Researcher: The target is a DUF1579 domain-containing protein with this sequence: MRQPTPHPALRRLDVMLGEWELWAADRTVGPIRTEFAWTEGGAFLAQRADVGPDTALPGAWAPNAPFPTLALIGYDDTSDEFTVLYADGRAVARVYRATMTGRTWHQWRAAPGFHQRLTVTVSPDGDTIEGSWEQSPDGERWTTDFDVSYVRPGKPRD

The starting design is a 65-residue minibinder: SDSSDMTFDGFLEAMRRNEVFRDYAEDAPEEDLREAYEYLKKLAEELGIKTWSEALKMYHKSFSF

Backbone model:
Amino acid sequence: MRQPTPHPALRRLDVMLGEWELWAADRTVGPIRTEFAWTEGGAFLAQRADVGPDTALPGAWAPNAPFPTLALIGYDDTSDEFTVLYADGRAVARVYRATMTGRTWHQWRAAPGFHQRLTVTVSPDGDTIEGSWEQSPDGERWTTDFDVSYVRPGKPRD
Amino acid sequence: SDSSDMTFDGFLEAMRRNEVFRDYAEDAPEEDLREAYEYLKKLAEELGIKTWSEALKMYHKSFSF
């Protein structure tokens, strides 16, 4: 049995480990089953998300739903930042940069025609993660893509 | 142009031309298409996007987790 040995910087994300229910877009989308787990011997924290049999998926999302998604979160020891390797069920892959300040995760990507940023904060008790994704065609004009709320399965939300 | 009016008929025409969304536009209930239209119109207004073709490029890339 192999035990993961994540870099100390990645161990800061231990609070995210395990299963979550994800709710998005003012809780009109969800629950989405989400799991964070070590992979590749701890080189990555893998974040996986998919719909379940009871997931609400409204008409704005149905034609373009990304599920299943995979994000591999690793540490870049030259920049002291995280690198996120993302792929989804639409057969696309993306690379993000990220940092964590306190309990707040900042993740972003600059790309032609589609810039993105995410800000989420882990609650002091570690039982919720909340924030939003934003998008921009040019890195100057930004709007919310959707908000997110992660809660532990079977745990009441605030 | 008529795309600058951002109408529902313009939305449907743009969806039908787009290879990613064409099958959805043909098969989905009108209620679902209206929800997608309202979402995408709001997105376009907030970002100053004037055509459905450009708005659909953003929509195609949205909703990443």
């Amino acid at each position: 049995m192999r035990q993961p040995t994540p870099h100390p910087a990645l161990r800061r994300l231990d609070v995210m480990l395990g299963e979550w229910e994800l709710w998005a877009a003012d809780r009109t989308v969800g629950p989405i089953r989400t799991e964070f787990a070590w992979t590749e011997g701890g080189a990555f924290l893998a974040q996986r998300a998919d719909v379940g049999p009871d997931t609400a998926l409204p008409g704005a999302w149905a034609p373009n739903a990304p599920f299943p998604t995979l994000a591999l979160i690793g540490y870049d020891d030259t920049s002291d930042e995280f690198t996120v390797l993302y792929a989804d069920g639409r057969a696309v892959a993306r690379v993000y940069r990220a940092t964590m300040t306190g309990r707040t995760w900042h993740q972003w990507r600059a790309a032609p025609g589609f810039h993105q940023r995410l800000t989420v904060t882990v609650s002091p008790d570690g039982d919720t993660i909340e924030g939003s994704w934003e998008q921009s065609p040019d890195g100057e004009r930004w709007t919310t893509d959707f908000d997110v709320s992660y809660v532990r399965p079977g745990k009441p939300r605030d | 142009s008529d795309s600058s009016d951002m109408t529902f008929d313009g939305f449907l025409e743009a969806m039908r031309r787009n290879e990613v969304f064409r099958d959805y536009a043909e098969d989905a209930p009108e209620e679902d298409l209206r929800e997608a239209y309202e979402y995408l119109k709001k997105l376009a207004e907030e970002l100053g996007i004037k055509t459905w073709s450009e708005a659909l490029k953003m929509y195609h890339k949205s909703f990443s987790f």

Where do they meet?

Modeller: The structures and outcomes here are all computed, so they are plausible but unconfirmed by measurement. The binder's fourth helix and its tail, residues 62 to 65, lie in a site built from target strands and loops. Target L22, I32, W61, F67 and F146 form a hydrophobic pocket, while R90, R94, Q135 and D145 offer polar partners. The binder's second and third helices meet the target loop running from G59 to N64.

Researcher: Does S64D in the binder's tail cost us anything in binding?

Modeller: Yes, binding is predicted to drop. Binder S64 rests against target Y86, hydrogen bonds to R94 and uses its backbone to bond to W133. Aspartate might seem a natural partner for arginine, but this candidate cannot be placed reliably. The spot may need a small, neutral side chain.

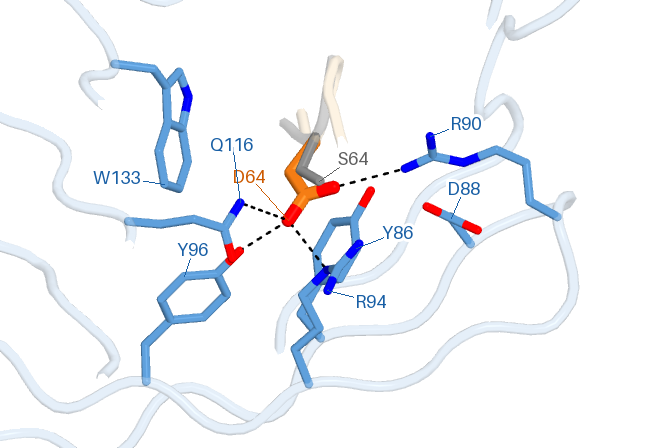
Binder S64D, with the old side chain gray, the new one orange and target residues blue, including Y86, R94 and W133. Only one of the repeated predictions is pictured each time, with dashes for its possible hydrogen bonds; some don't hold up in repeat predictions, and the text doesn't count them.

Researcher: Does the S62W candidate bind more tightly than the parent sequence?

Modeller: No, modelled binding is weaker. Binder S62 hydrogen bonds to target Q135 and, through its backbone, to R90. Tryptophan yields no trustworthy arrangement, perhaps because its large ring cannot fit where serine sits.

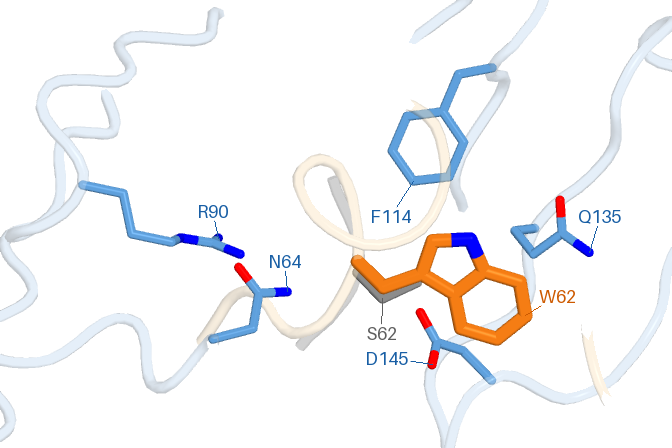
Binder S62W with target N64, R90 and Q135.

Researcher: Is H60Q, in the fourth helix, a weaker or stronger partner for the target?

Modeller: Stronger, the prediction says. Histidine and glutamine make the same backbone hydrogen bond to target R90, so the local contacts do not explain the gain. Binder S64 acquires a bond to that arginine, suggesting an indirect effect on the tail. H60Q joins the parent sequence.

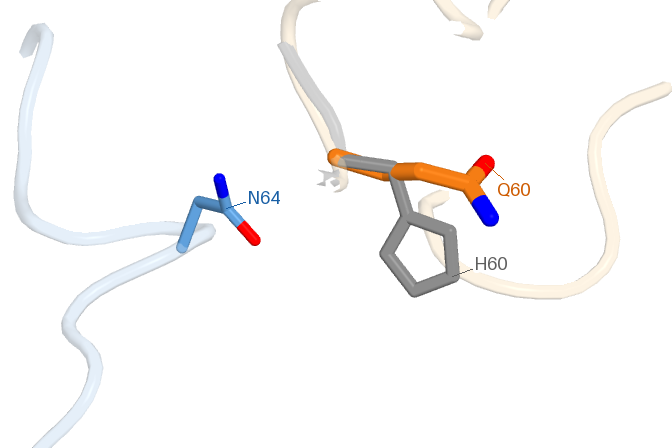
Binder H60Q beside target N64.

Researcher: Suppose someone swaps in F65W at the tail's tip. Is that an upgrade?

Modeller: No, a predicted downgrade. Binder F65 nestles among target L22, I32, W61, F67, W133 and F146. Tryptophan keeps most of these, reaches others including T69 and V148, and adds a backbone hydrogen bond to Y86. Touching more of the pocket need not mean fitting it better, and the larger ring may crowd it.

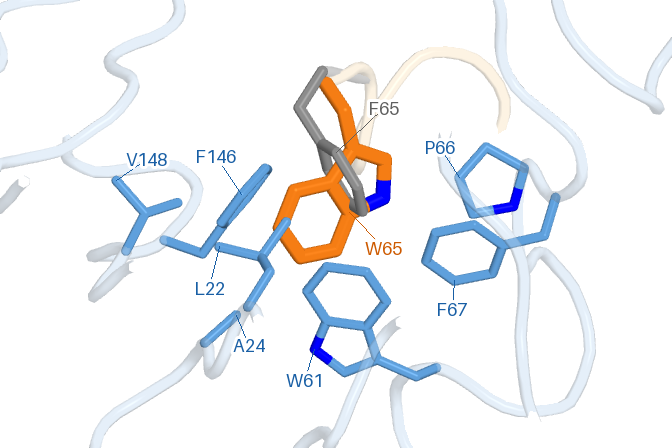
Binder F65W among target L22, W61, F67 and F146.

Researcher: Is there a binding cost to F63A, also in the tail?

Modeller: Yes, a large computed loss. Binder F63 lies against target A60, W61, N64, P66 and F146, with its backbone bonded to D145. The alanine candidate has no dependable placement. A methyl group presumably cannot bridge the target's loop and strand as the ring does.

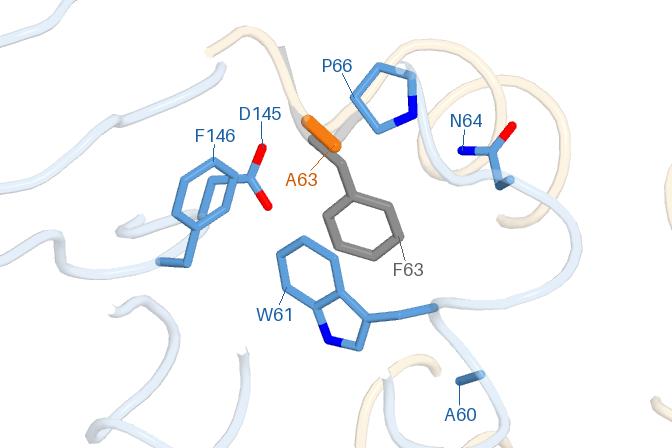
Binder F63A with target A60, W61, P66 and F146.

Researcher: Does M58R, in the fourth helix, tighten binding over the parent sequence?

Modeller: No, predicted binding is essentially unchanged. Binder M58 lies along target F114, Q135, S136 and P137. Arginine keeps the F114 contact and hydrogen bonds to Q135, and binder F65 touches more of its pocket. However, binder E46 loses its bond to target T143, and binder L47 lets go of target R141. These changes may cancel, and the substitution is not adopted here.

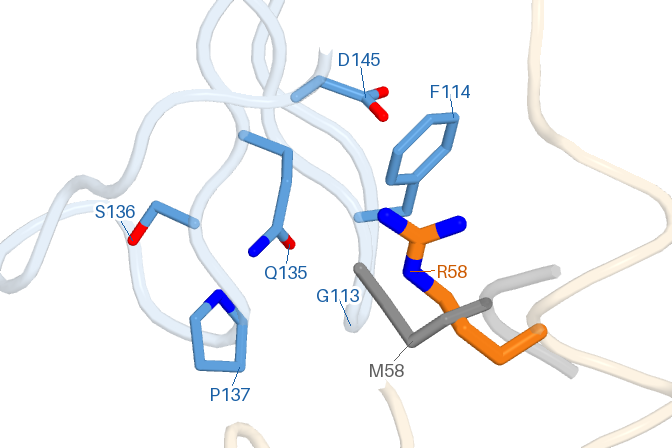
Binder M58R with target F114, Q135, P137 and D145.

Researcher: Does L40A, in the third helix, make a weaker or stronger partner?

Modeller: Stronger, it appears from the model, although neither residue keeps steady contact with the target. New hydrogen bonds link binder Y24 to the target G59 backbone, binder Y39 to target Q135, and the binder Q60 backbone to target N64, while binder F21 and Y59 give up some loop contact. The smaller side chain may let the helices settle differently. L40A is carried forward with H60Q.

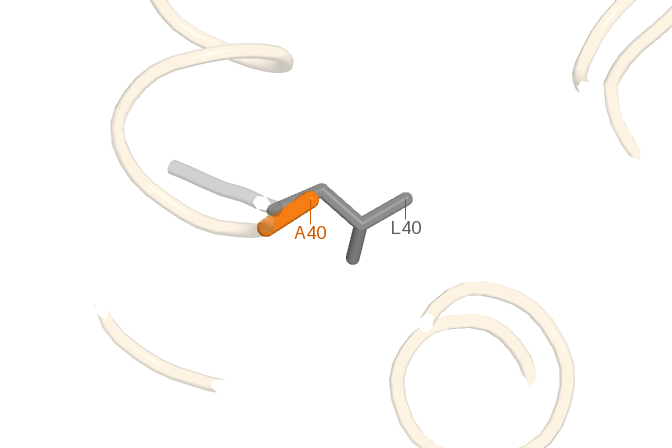
Binder L40A, with no target residue near enough to show.

Researcher: Would swapping in F63Y be an upgrade?

Modeller: No, a steep downgrade in predicted binding. Tyrosine retains phenylalanine's contacts, touches target P66, and adds hydrogen bonds to the A60 backbone and, through its own backbone, to R90. Those contacts do not explain the loss. Burying a hydroxyl in these hydrophobic surroundings may cost more than the bonds repay.

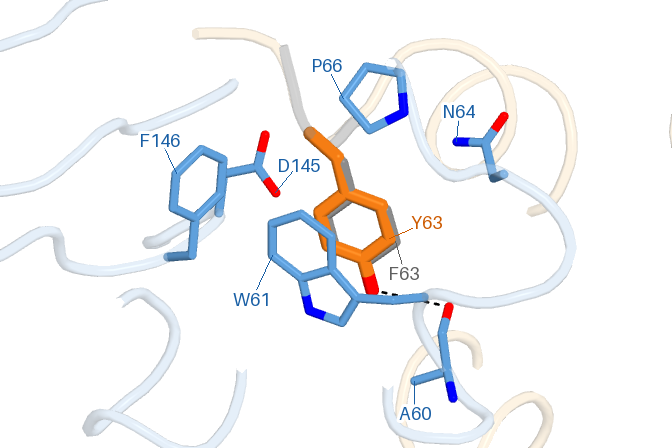
Binder F63Y with target A60, W61, P66 and F146.

Researcher: Does F63N cost us anything?

Modeller: Yes, modelled binding falls sharply. Asparagine preserves the backbone bond to target D145 and still touches W61, but loses phenylalanine's contacts with A60, N64 and F146. A short polar amide seems a poor replacement for the ring's broad nonpolar surface.

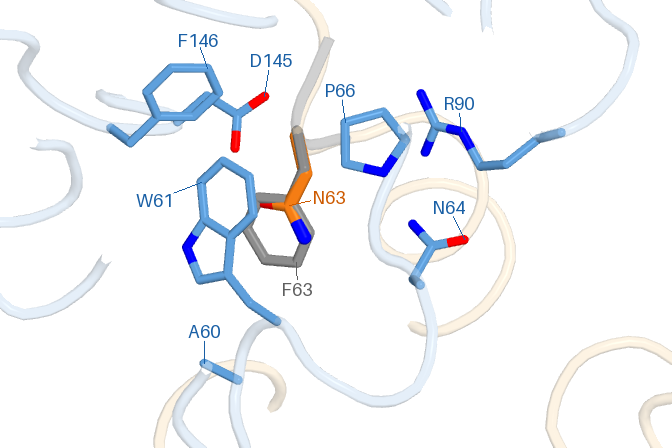
Binder F63N with target W61, D145 and F146.

Researcher: With F21I in the second helix, does the candidate bind more tightly than the parent sequence?

Modeller: No, it is expected to bind more weakly. Binder F21 leans on target P63, whereas isoleucine makes no lasting target contact. Binder Y24 and Q60 also lose hydrogen bonds to that loop. Aromatic rings stack well against proline, and the shorter, branched side chain probably cannot reach it.

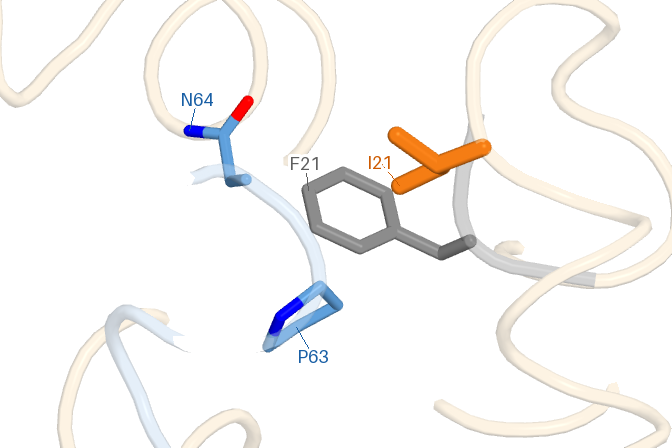
Binder F21I beside target P63 and N64.

Researcher: Is K61L, at the end of the fourth helix, a weaker or stronger partner?

Modeller: Much weaker, by the prediction. Leucine touches target F114 as lysine does, but the backbone hydrogen bond to R94 disappears, and binder F65 loses contact with target I32 and T69. Since the lost bond belongs to the backbone, lysine may matter through how it positions the helix end and tail.

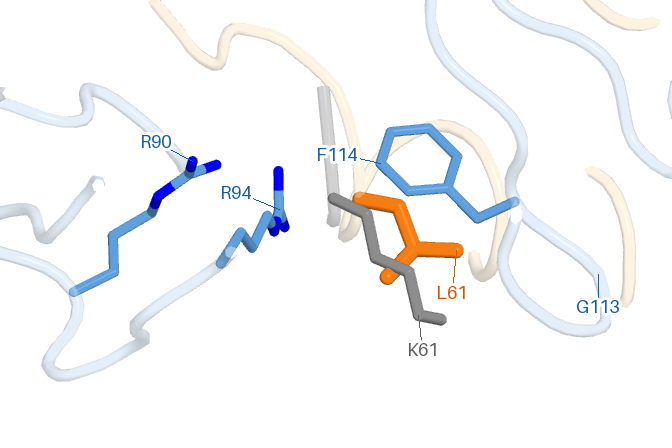
Binder K61L with target R90, R94 and F114.

Researcher: Suppose M58Q goes in. Is that an upgrade?

Modeller: No, more of a wash in the model. Glutamine keeps methionine's contact with target P137 and trades those with F114, Q135 and S136 for a hydrogen bond to the G113 backbone. The exchange seems about even, and the parent sequence stands.

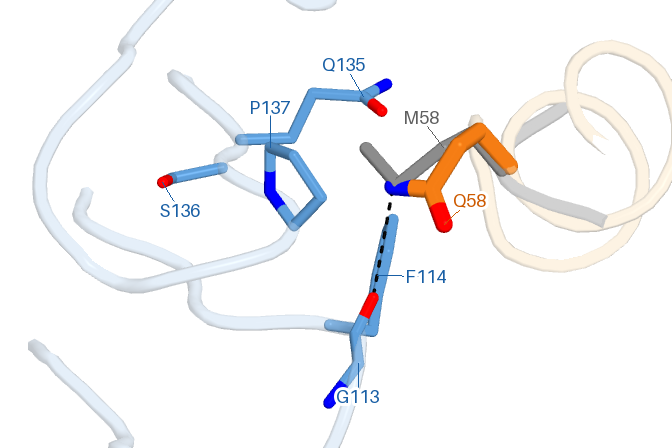
Binder M58Q with target G113, F114 and P137.

Researcher: Does M58R cost any binding now that the parent sequence carries L40A?

Modeller: No, it gains predicted binding. Arginine gives up methionine's contacts with target S136 and P137, stays against F114 and hydrogen bonds to Q135. This time it also forms a salt bridge with D145. That charge pairing, absent without L40A, plausibly explains why the same substitution fares differently, although binder Y39 loses its bond to target Q135. M58R is carried forward.

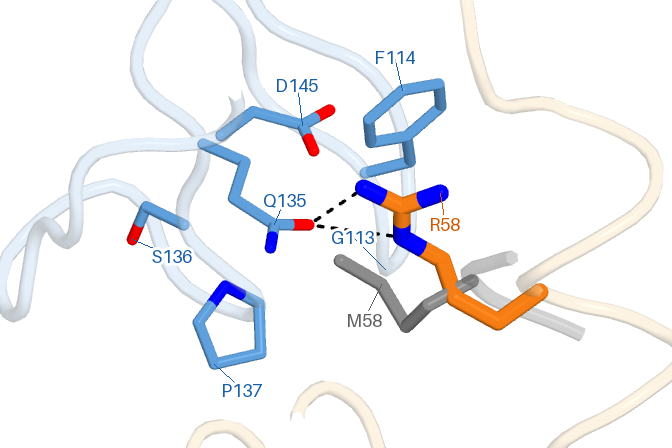
Binder M58R among target F114, Q135 and D145.

Researcher: Does the neighbouring substitution Y59L give tighter binding than the parent sequence?

Modeller: No, computed binding is far weaker. Binder Y59 both rests on target A60 and hydrogen bonds to its backbone. Leucine does neither, keeping only the backbone bond to target N64. Tyrosine seems to secure this loop, though the substitution cannot separate the ring's role from the hydroxyl's.

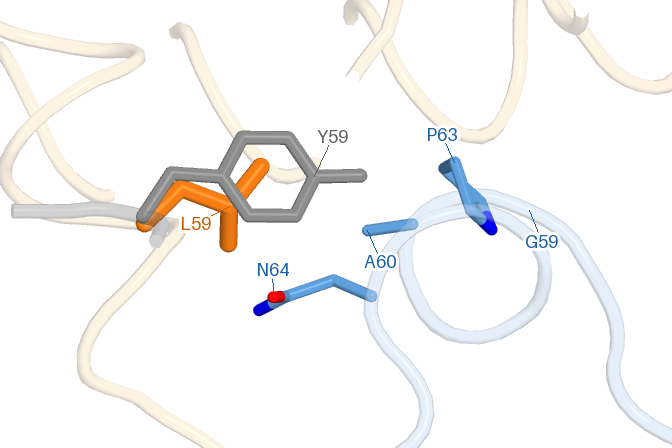
Binder Y59L with target A60, P63 and N64.

Researcher: With binder R58 in place, is F63Y a weaker or stronger partner?

Modeller: Again far weaker, as modelled. Tyrosine keeps phenylalanine's contacts with target W61 and F146, adds P66, and hydrogen bonds to the A60 backbone instead of resting against that residue. A loss in both backgrounds supports the inference that a hydroxyl is unwelcome here.

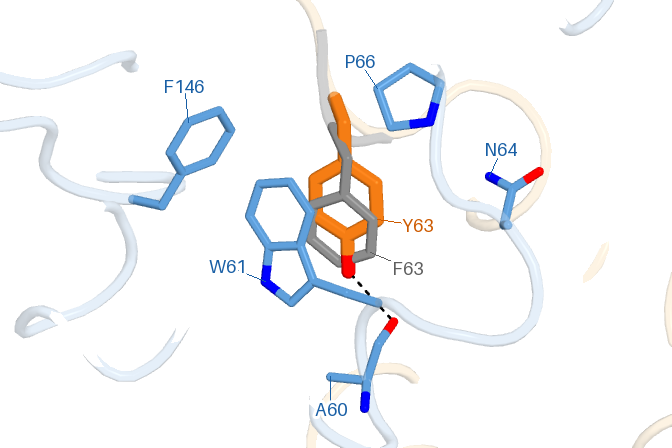
Binder F63Y among target A60, W61, P66 and F146.

Researcher: Would F65W be an upgrade on this parent sequence?

Modeller: No, a large predicted downgrade. Tryptophan hydrogen bonds to target T69 and reaches W133, but loses phenylalanine's contacts with A24, P66 and V148. The backbone bonds from binder F63 to target R90 and from binder S64 to target W133 also vanish, suggesting that the bulkier ring displaces the tail.

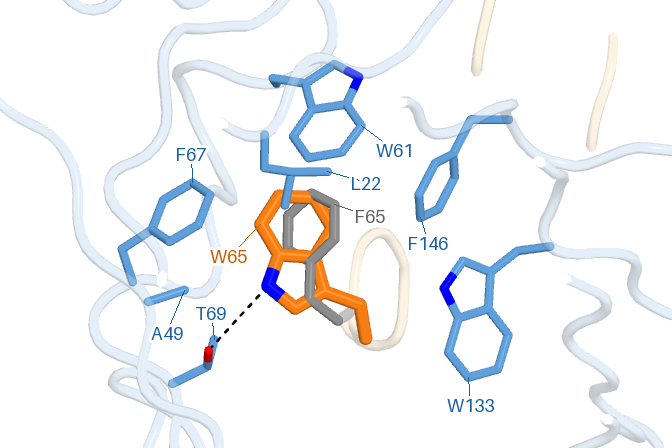
Binder F65W with target W61, T69, W133 and F146.

Researcher: Does R58Y cost us anything in binding?

Modeller: Yes, a great deal is predicted to be lost. Tyrosine touches target F114 and P137 and bonds to the G113 backbone, but gives up arginine's Q135 hydrogen bond and D145 salt bridge. Losing the charge probably contributes, and the rigid ring may fit less easily than methionine or glutamine. Arginine stays.

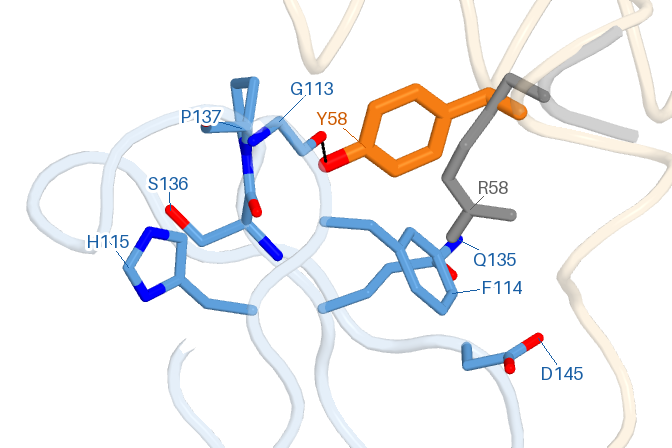
Binder R58Y with target G113, F114, Q135 and D145.

Researcher: Which design comes out best overall?

Modeller: The one combining L40A, M58R and H60Q. Its interface is confidently modelled, and it is predicted to bind far better than the start. Its sequence is: SDSSDMTFDGFLEAMRRNEVFRDYAEDAPEEDLREAYEYAKKLAEELGIKTWSEALKRYQKSFSF

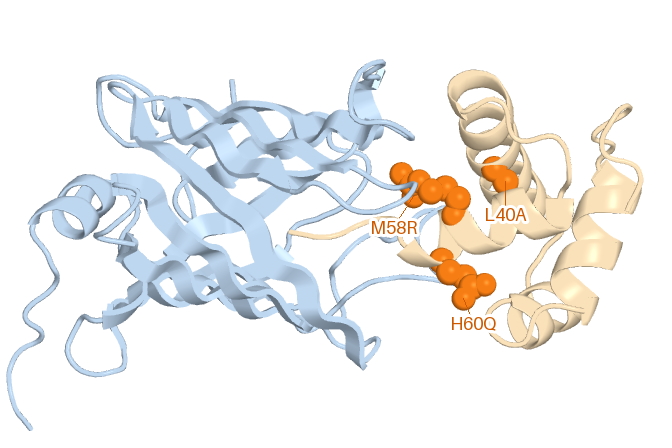
The whole final complex, with the target pale blue, the binder pale orange and the side chains from L40A, M58R and H60Q as orange spheres.

Researcher: What does this target want from a binder?

Modeller: The predictions favor a tail anchored by phenylalanines, with binder F63 against target W61 and F146, and binder F65 in the hydrophobic pocket. Small polar serines suit binder positions 62 and 64. Along the target loop, the model prefers an aromatic ring at binder position 21 and tyrosine at 59, with lysine at 61 leading into the tail. It also favors glutamine at 60 and alanine at 40, both apparently acting indirectly, and arginine at 58 when it can pair with target D145.

The predictions argue against shrinking binder F63 or making it polar, putting tryptophan at 62 or 65, placing aspartate at 64, or replacing F21, Y59 or K61 with branched aliphatic side chains. In the tail especially, they favor a side chain of the appropriate size and polarity over one that merely adds contacts.